The target was an Eco29kI family restriction endonuclease.

Target sequence: MDPKFDYTAHVFRSPKFRSVVEEAVDFFDQTPLQTLPPSTRFVGGGVYALYYLGDYELYSVLSRLNRRECQHPIYVGKAVPSGWRTGRVVQSERPNLYNRLIEHARSLNQARNLESNEFLCRFVVLNEVEGDLVVPVEASLIRRHKPLWNMSIDGFGNHDPGKGRYNQAASEWDILHPGRPWVARLTGVGSKLDDIIAKINAHVASLGPS

Starting binder sequence: MSNMTIEELAEEVERFKREATTEEARKIVRQAEELLAIIKIFEKKGRPLIVKGLTDQLMELFEKLKRLQ

Predicted starting complex, target first:
């Protein structure tokens, strides 16, 4: 150990950060349910959750929980303001969160065994100074709810990788829910369907009785 | 639970809206109004299991409102 180095002099902790994030997460869980896609365009970025209520057999336990109390998201995601990754302070009049939800509704309707009208969503707009909360709020919601499409099967949130990047495998989500047109261009070897189903069944078993 | 029609559900929401005197009650009424709008959408789309589940949830909001008197 170098006696000249004091690690603790470089450590920052603030309990207030956790309190602010938890306040936003509690606010999120009380926002009104909306259709997917939302019927009204709105501006800004933020965090969203998708809730499944339909008839797909592998999701039947989750769907029944959500029909009883719609608090069991299948997916949590975010839409950040333009320029956020570069550290620029940007207030956007762009409907980044709304557009992300539209994109998801399209993906769900392209899937051969899902429909967007089997889902509801919640969202919180974090556009002004609260835009810096988008990442930690998303992370906290994922930790709280452990959504199936965040924790157990990958790929729902993927975009078309673009020309020249099609040598990757189809995601687990796209194997289970085939239909997104750009997936047909992918050439890599994907996961076996039985392995994907086993992961879903294990996840669902952890949700408790219903 | 009663087999309330959408018209009957709308009448109950309006009654609770008129009776709400606290911000807590008004917040629940807004949730009920939005949930009813979603129920109407899924009824038009022919999703009876979703309609039933959301209707049961709306009735739970009515029970919360009754307790807030």
């Amino acid at each position: 150990m170098d006696p000249k180095f004091d690690y603790t002099a470089h450590v920052f902790r603030s309990p207030k950060f956790r309190s602010v994030v938890e306040e936003a997460v509690d606010f999120f869980d009380q926002t009104p349910l909306q259709t997917l896609p939302p019927s009204t365009r709105f501006v800004g970025g933020g965090v969203y959750a998708l809730y499944y209520l339909g008839d797909y057999e592998l999701y039947s336990v989750l769907s029944r929980l959500n029909r009883r109390e719609c608090q069991h998201p299948i997916y949590v995601g975010k839409a950040v303001p333009s320029g956020w990754r570069t550290g620029r302070v940007v207030q956007s009049e762009r409907p980044n969160l709304y557009n992300r939800l539209i994109e998801h509704a399209r993906s769900l309707n392209q899937a051969r065994n899902l429909e967007s009208n089997e889902f509801l969503c919640r969202f919180v707009v974090l556009n002004e100074v609260e835009g810096d909360l988008v990442v930690p709020v998303e992370a906290s919601l994922i930790r709280r709810h452990k959504p199936l499409w965040n924790m157990s099967i990958d790929g729902f949130g993927n975009h078309d990788p673009g020309k020249g990047r099609y040598n990757q495998a189809a995601s687990e989500w796209d194997i289970l829910h085939p239909g997104r047109p750009w997936v047909a261009r992918l050439t890599g070897v994907g996961s076996k369907l039985d392995d994907i189903i086993a992961k879903i069944n294990a996840h669902v078993a952890s949700l408790g009785p219903s | 639970m009663s087999n309330m029609t959408i018209e009957e559900l709308a009448e109950e929401v309006e009654r609770f809206k008129r009776e709400a005197t606290t911000e807590e009650a008004r917040k629940i009424v807004r949730q009920a109004e939005e949930l009813l709008a979603i129920i109407k959408i899924f009824e038009k789309k022919g999703r009876p299991l979703i309609v039933k589940g959301l209707t049961d949830q709306l009735m739970e909001l009515f029970e919360k409102l009754k307790r807030l008197q």

All structures and effects described here came from computational predictions, and none was measured.

## Trial 1

For the p.Leu35Val, p.Gly53Ala and p.Gln57Lys variant, predicted binding strength shrank sharply, and the starting design remained the baseline. Binder Gln57, in helix 3, had hydrogen-bonded to the backbone of target Asn66 and Arg67 and rested against Arg68 and Glu69, whereas binder Leu35 and Gly53 only grazed the target. The variant could not be placed reliably. A lysine beside the target arginines may have been repelled, although its effect was not isolated.

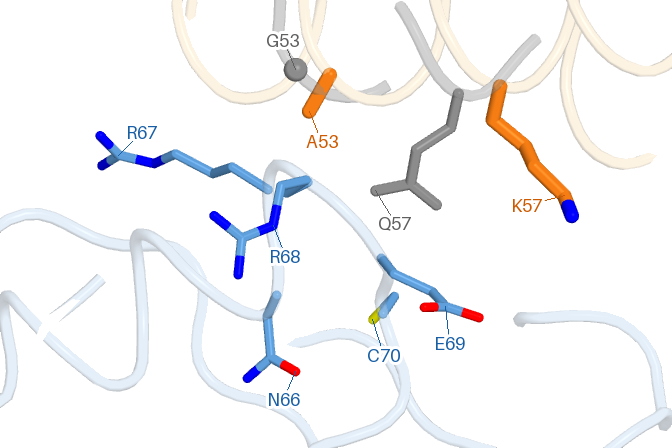
p.Gln57Lys and p.Gly53Ala near target Asn66 to Cys70, with old side chains in gray, new ones in orange and target residues in blue. Dashes in these pictures mark polar contacts in a single prediction; a bond that most other predictions lack is treated as absent in the text.

## Trial 2

When the binder carried p.Lys45Asp and p.Gln57Met, its predicted affinity rose, and this design became the baseline. In helix 2, binder Asp45 hydrogen-bonded to target Asn117, which the lysine had simply touched. Binder Met57 gave up the glutamine's hydrogen bonds and lay along target Arg67 to Cys70, where a flexible, uncharged chain could plausibly fit against the nonpolar parts of the side chains. Binder Leu54 lost contact with target Leu120. Neither mutation could be credited alone.

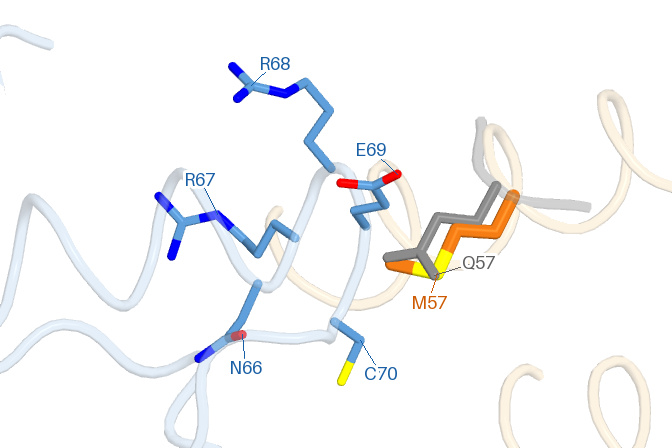
p.Gln57Met beside target Asn66 to Cys70.

## Trial 3

The result for p.Met57Arg was much poorer predicted binding, and the baseline was kept. The methionine's packing along target Arg67 to Cys70 gave way to an uncertain binding mode. This single mutation suggested that positive charge was poorly tolerated beside target Arg67 and Arg68, despite the neighbouring Glu69.

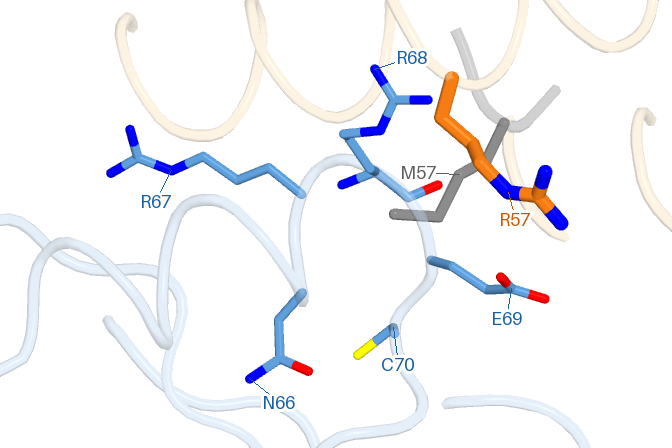
p.Met57Arg beside target Asn66 to Cys70.

## Trial 4

For the p.Ile41Leu, p.Phe42Trp and p.Leu49Tyr variant, modelled binding weakened greatly, and the mutations were discarded. In the baseline, binder Ile41 brushed target Thr35, binder Phe42 lay against target Asn117 and Leu120, and binder Leu49 met target Arg67. The larger aromatic side chains may have crowded the interface, but no dependable complex was available to show this.

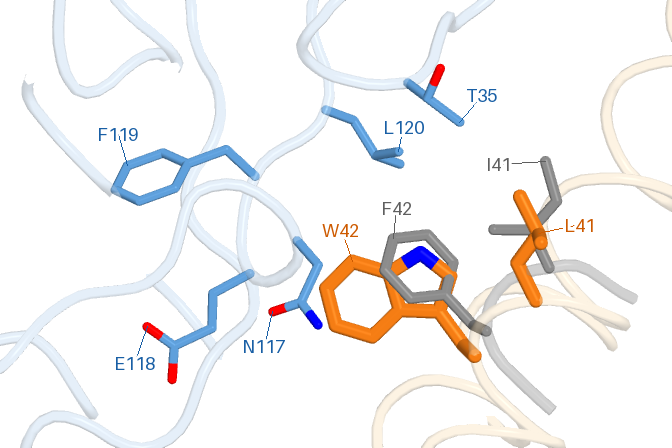
p.Phe42Trp and p.Ile41Leu with target Thr35 and Asn117 to Leu120.

## Trial 5

With p.Ile38Met and p.Ile50Leu in the binder, expected affinity fell steeply, leaving the baseline unchanged. Binder Ile38, in helix 2, had nestled against the target loop from Leu33 to Thr35, and binder Ile50, in helix 3, against target Leu53. The variant had no well-defined placement. Both replacements were hydrophobic, which suggested that shape mattered at one or both sites.

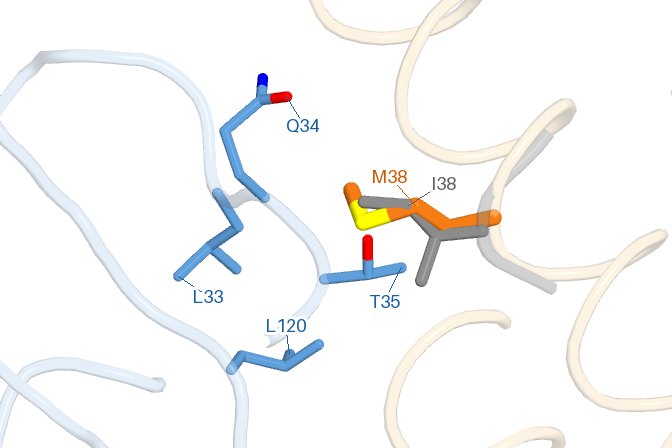
p.Ile38Met with target Leu33, Gln34, Thr35 and Leu120.

## Trial 6

The net effect of p.Thr21Lys, p.Ile28Leu and p.Ala37Lys was improved predicted binding, and all three entered the baseline. Binder position 21 lay in a loop and positions 28 and 37 in helix 2, and none touched the target consistently before or after. Elsewhere, binder Met57 lost its packing against target Arg67. The contacts did not explain the gain.

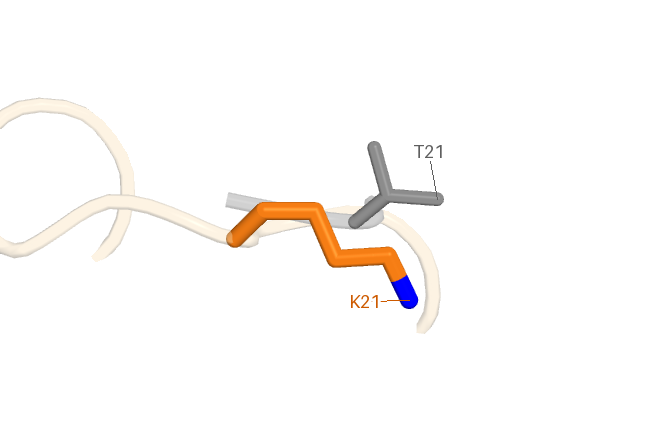
p.Thr21Lys, with no target residue near enough to be drawn.

## Trial 7

For the p.Phe42Lys variant, computed binding strength grew, and the mutation was carried forward. The phenylalanine in binder helix 2 had leaned on target Asn117 and Leu120, whereas the lysine hydrogen-bonded to the Asn117 backbone. Binder Ile41 also settled against target Thr35, and binder Asp45 went from hydrogen bonding to packing with target Asn117. A long, flexible hydrogen-bond donor appeared to suit this site better than an aromatic ring.

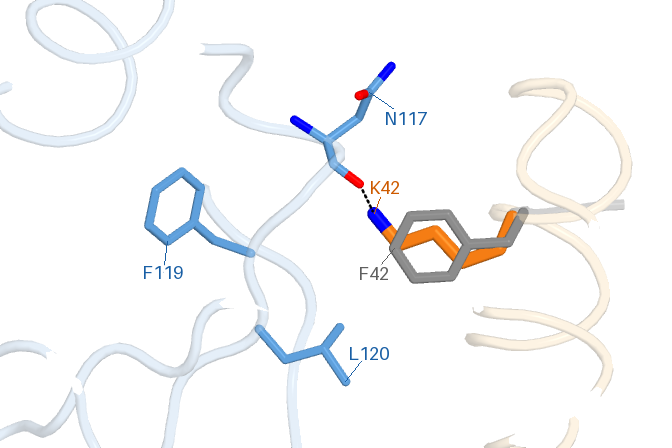
p.Phe42Lys with target Asn117, Phe119 and Leu120.

## Trial 8

When the binder carried p.Leu49Asp, its predicted affinity fell, so leucine was retained. The aspartate, in helix 3, preserved the packing against target Arg67 and added a salt bridge to it, but sat near the negative target Asp55. Binder Arg47 came close to the positive target Arg67 and lost both its salt bridge with target Glu115 and its hydrogen bond to Asn117. Binder Asp45 also parted from target Asn117. These costs probably outweighed the new ion pair.

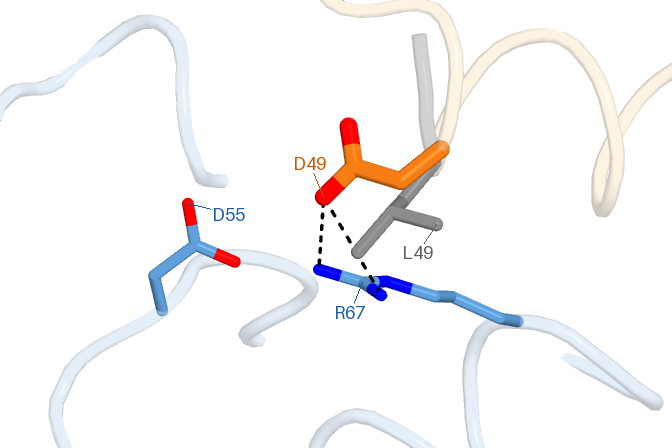
p.Leu49Asp with target Asp55 and Arg67.

## Trial 9

The outcome of p.Ile38Met alone was poorer modelled binding, and the baseline stood. Methionine still met target Leu33 to Thr35 but lacked the isoleucine's contact with target Leu120. Binder Leu54 also left Leu120, and binder Gln31 lost its hydrogen bond to the backbone of target Gln30. Branched isoleucine seemed to fit this space better. The drop was smaller than in trial 5, but the different baselines prevented assigning the remainder to p.Ile50Leu.

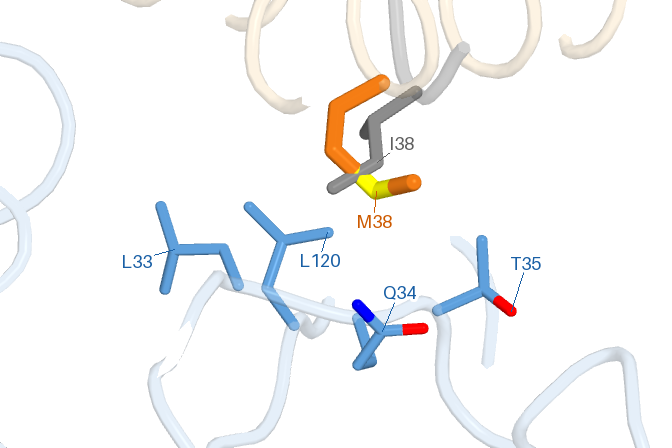
p.Ile38Met among target Leu33, Gln34, Thr35 and Leu120.

## Trial 10

For the p.Ile50Lys variant, predicted binding strength declined, and the mutation was not adopted. The isoleucine had rested on target Leu53; with lysine, the binder shifted. Binder Lys50 lay against target Glu115 and Glu118, forming a salt bridge with the former and a main-chain hydrogen bond with target Asn117. Binder Val51 reached target Leu53 and Glu118, and binder Lys52 paired with target Asp55. However, binder Ile41 left target Thr35, and binder Asp45 and Arg47 left target Asn117. The new contacts apparently did not compensate for those disrupted.

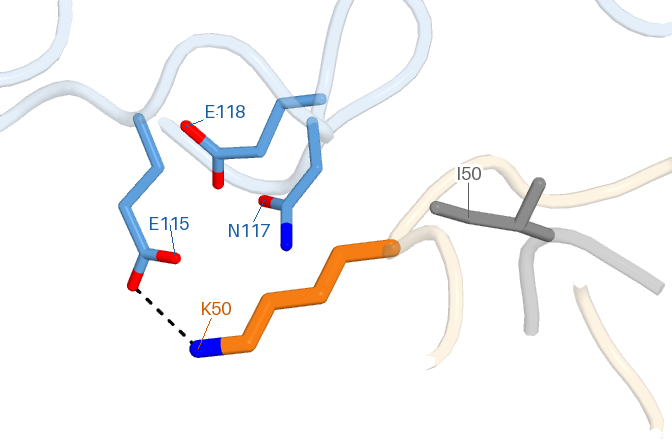
p.Ile50Lys with target Glu115, Asn117 and Glu118, the old binder superimposed on the new pose.

## Trial 11

With p.Ile50Leu, p.Leu54Phe and p.Met57Arg, the binder's expected affinity dropped sharply, and none was kept. These helix 3 positions had contacted target Leu53, Leu120 and the Arg67 to Cys70 stretch, respectively. No trustworthy complex emerged. Given trial 3, the arginine could have sufficed to cause the loss, so little could be inferred about the other mutations.

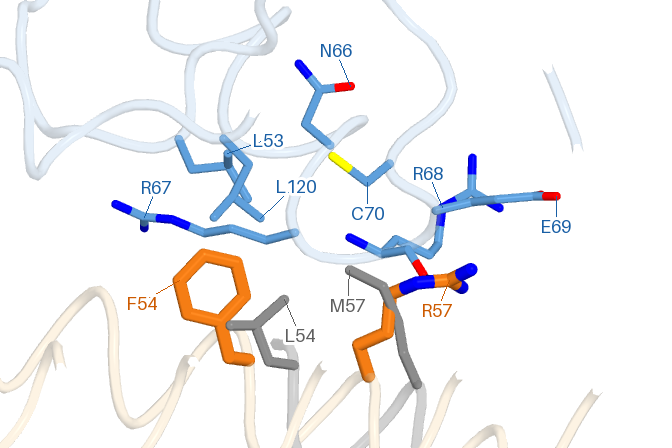
p.Met57Arg and p.Leu54Phe with target Leu53, Asn66 to Cys70 and Leu120.

## Trial 12

Together, p.Ile38Thr, p.Arg47Met and p.Gly53Phe gave far poorer predicted binding, and the baseline was retained. From its loop, binder Arg47 had formed salt bridges with target Asp55, Glu115 and Glu118, which neutral methionine could not reproduce. Threonine put a smaller, polar group at the site facing target Leu33 and Leu120, and phenylalanine added bulk where glycine had skimmed target Arg67. Any of these might have contributed, and the variant's placement was unresolved.

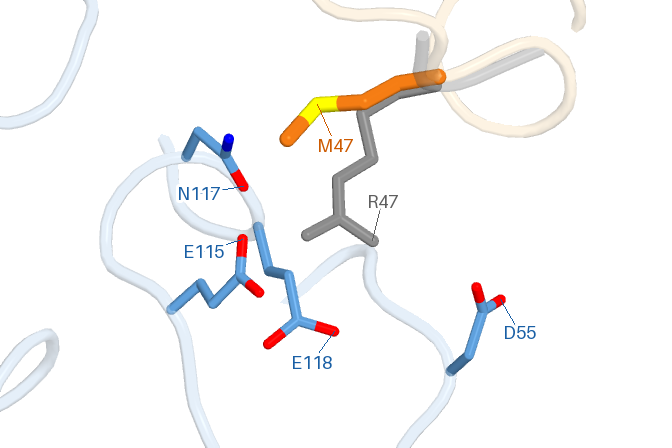
p.Arg47Met with target Asp55, Glu115, Asn117 and Glu118, the variant superimposed on the earlier design's pose.

## Trial 13

For the p.Arg47Lys, p.Leu49Glu and p.Met57Phe variant, computed binding strength shrank, and the design was set aside. Binder Lys47 kept the salt bridges with target Glu115 and Glu118 but lost the links to target Asp55 and Asn117, perhaps because its amine spanned less than arginine's guanidinium group. Binder Glu49 hardly reached target Arg67, and binder Phe57 retained only target Arg68 and Glu69. Binder Leu54 gained target Leu53, while helix 2 loosened at target Thr35 and Asn117. No single cause could be identified.

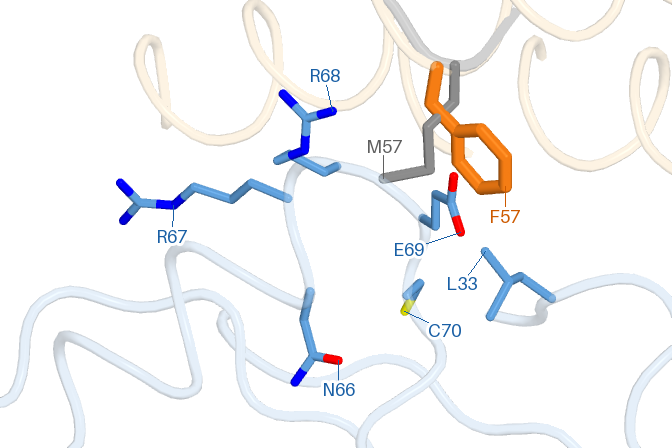
p.Met57Phe with target Leu33 and Asn66 to Cys70.

## Trial 14

When the binder carried p.Ile38Ser, its predicted affinity fell greatly, and isoleucine stayed in the baseline. Binder Ile38 had bridged target Leu33 to Thr35 and Leu120, whereas the serine variant had no reliable binding mode. A small, polar side chain presumably left this partly hydrophobic site unfilled.

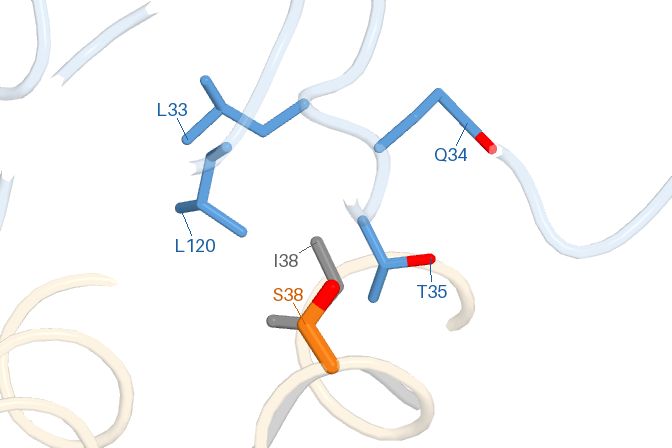
p.Ile38Ser with target Leu33, Gln34, Thr35 and Leu120.

## Trial 15

The result for p.Asp45Ile was essentially unaffected predicted binding, and the baseline was not replaced. Isoleucine touched target Asn117 as aspartate had, although binder Ile41 lost contact with target Thr35. Negative charge at binder position 45 therefore seemed dispensable in this background.

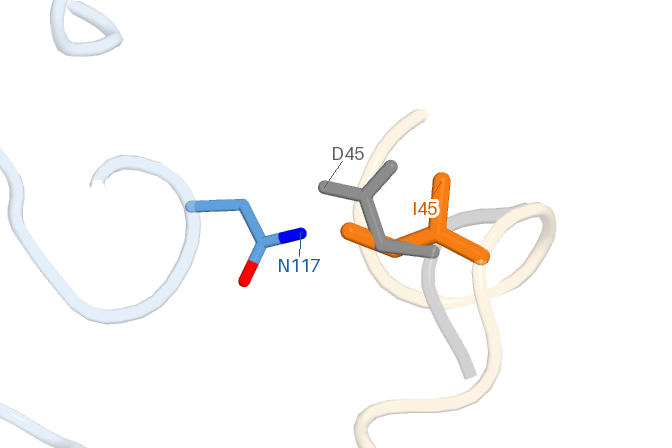
p.Asp45Ile beside target Asn117.

## Final design and target preferences

The best design arose in trial 7 and was predicted to bind far better than the start, through a confidently modelled interface. It carried p.Thr21Lys, p.Ile28Leu, p.Ala37Lys, p.Phe42Lys, p.Lys45Asp and p.Gln57Met.

Final binder sequence: MSNMTIEELAEEVERFKREAKTEEARKLVRQAEELLKIIKIKEKDGRPLIVKGLTDMLMELFEKLKRLQ

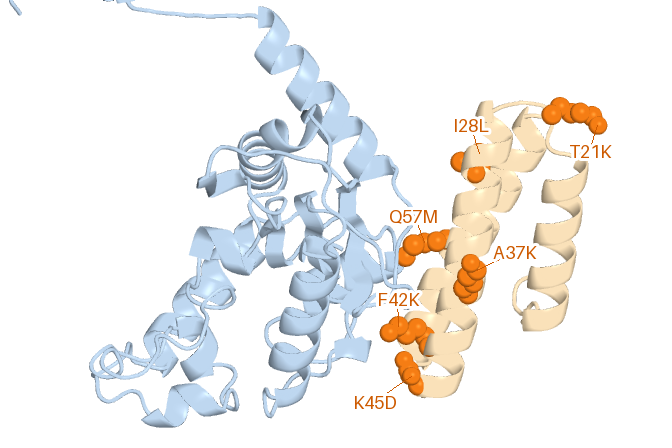
The whole final complex, with the target in pale blue, the binder in pale orange and side chains differing from the start as orange spheres.

The predictions favored a branched hydrophobic isoleucine at binder position 38, between target Leu33 and Leu120, and another at 50, against target Leu53. They also favored flexible, neutral methionine at 57 along target Arg67 to Cys70, leucine at 49 against target Arg67, and lysine at 42 to reach the target Asn117 backbone. Binder Arg47 engaged the target's acidic Asp55, Glu115 and Glu118, and binder Leu54 met target Leu120, although neither was mutated alone. Binder position 45 accepted aspartate or isoleucine.

The predictions disfavored positive charge at binder position 57, a small polar or unbranched side chain at 38, aspartate at 49 and lysine at 50. At those last two sites, a new salt bridge accompanied weaker modelled binding when neighbouring contacts were lost.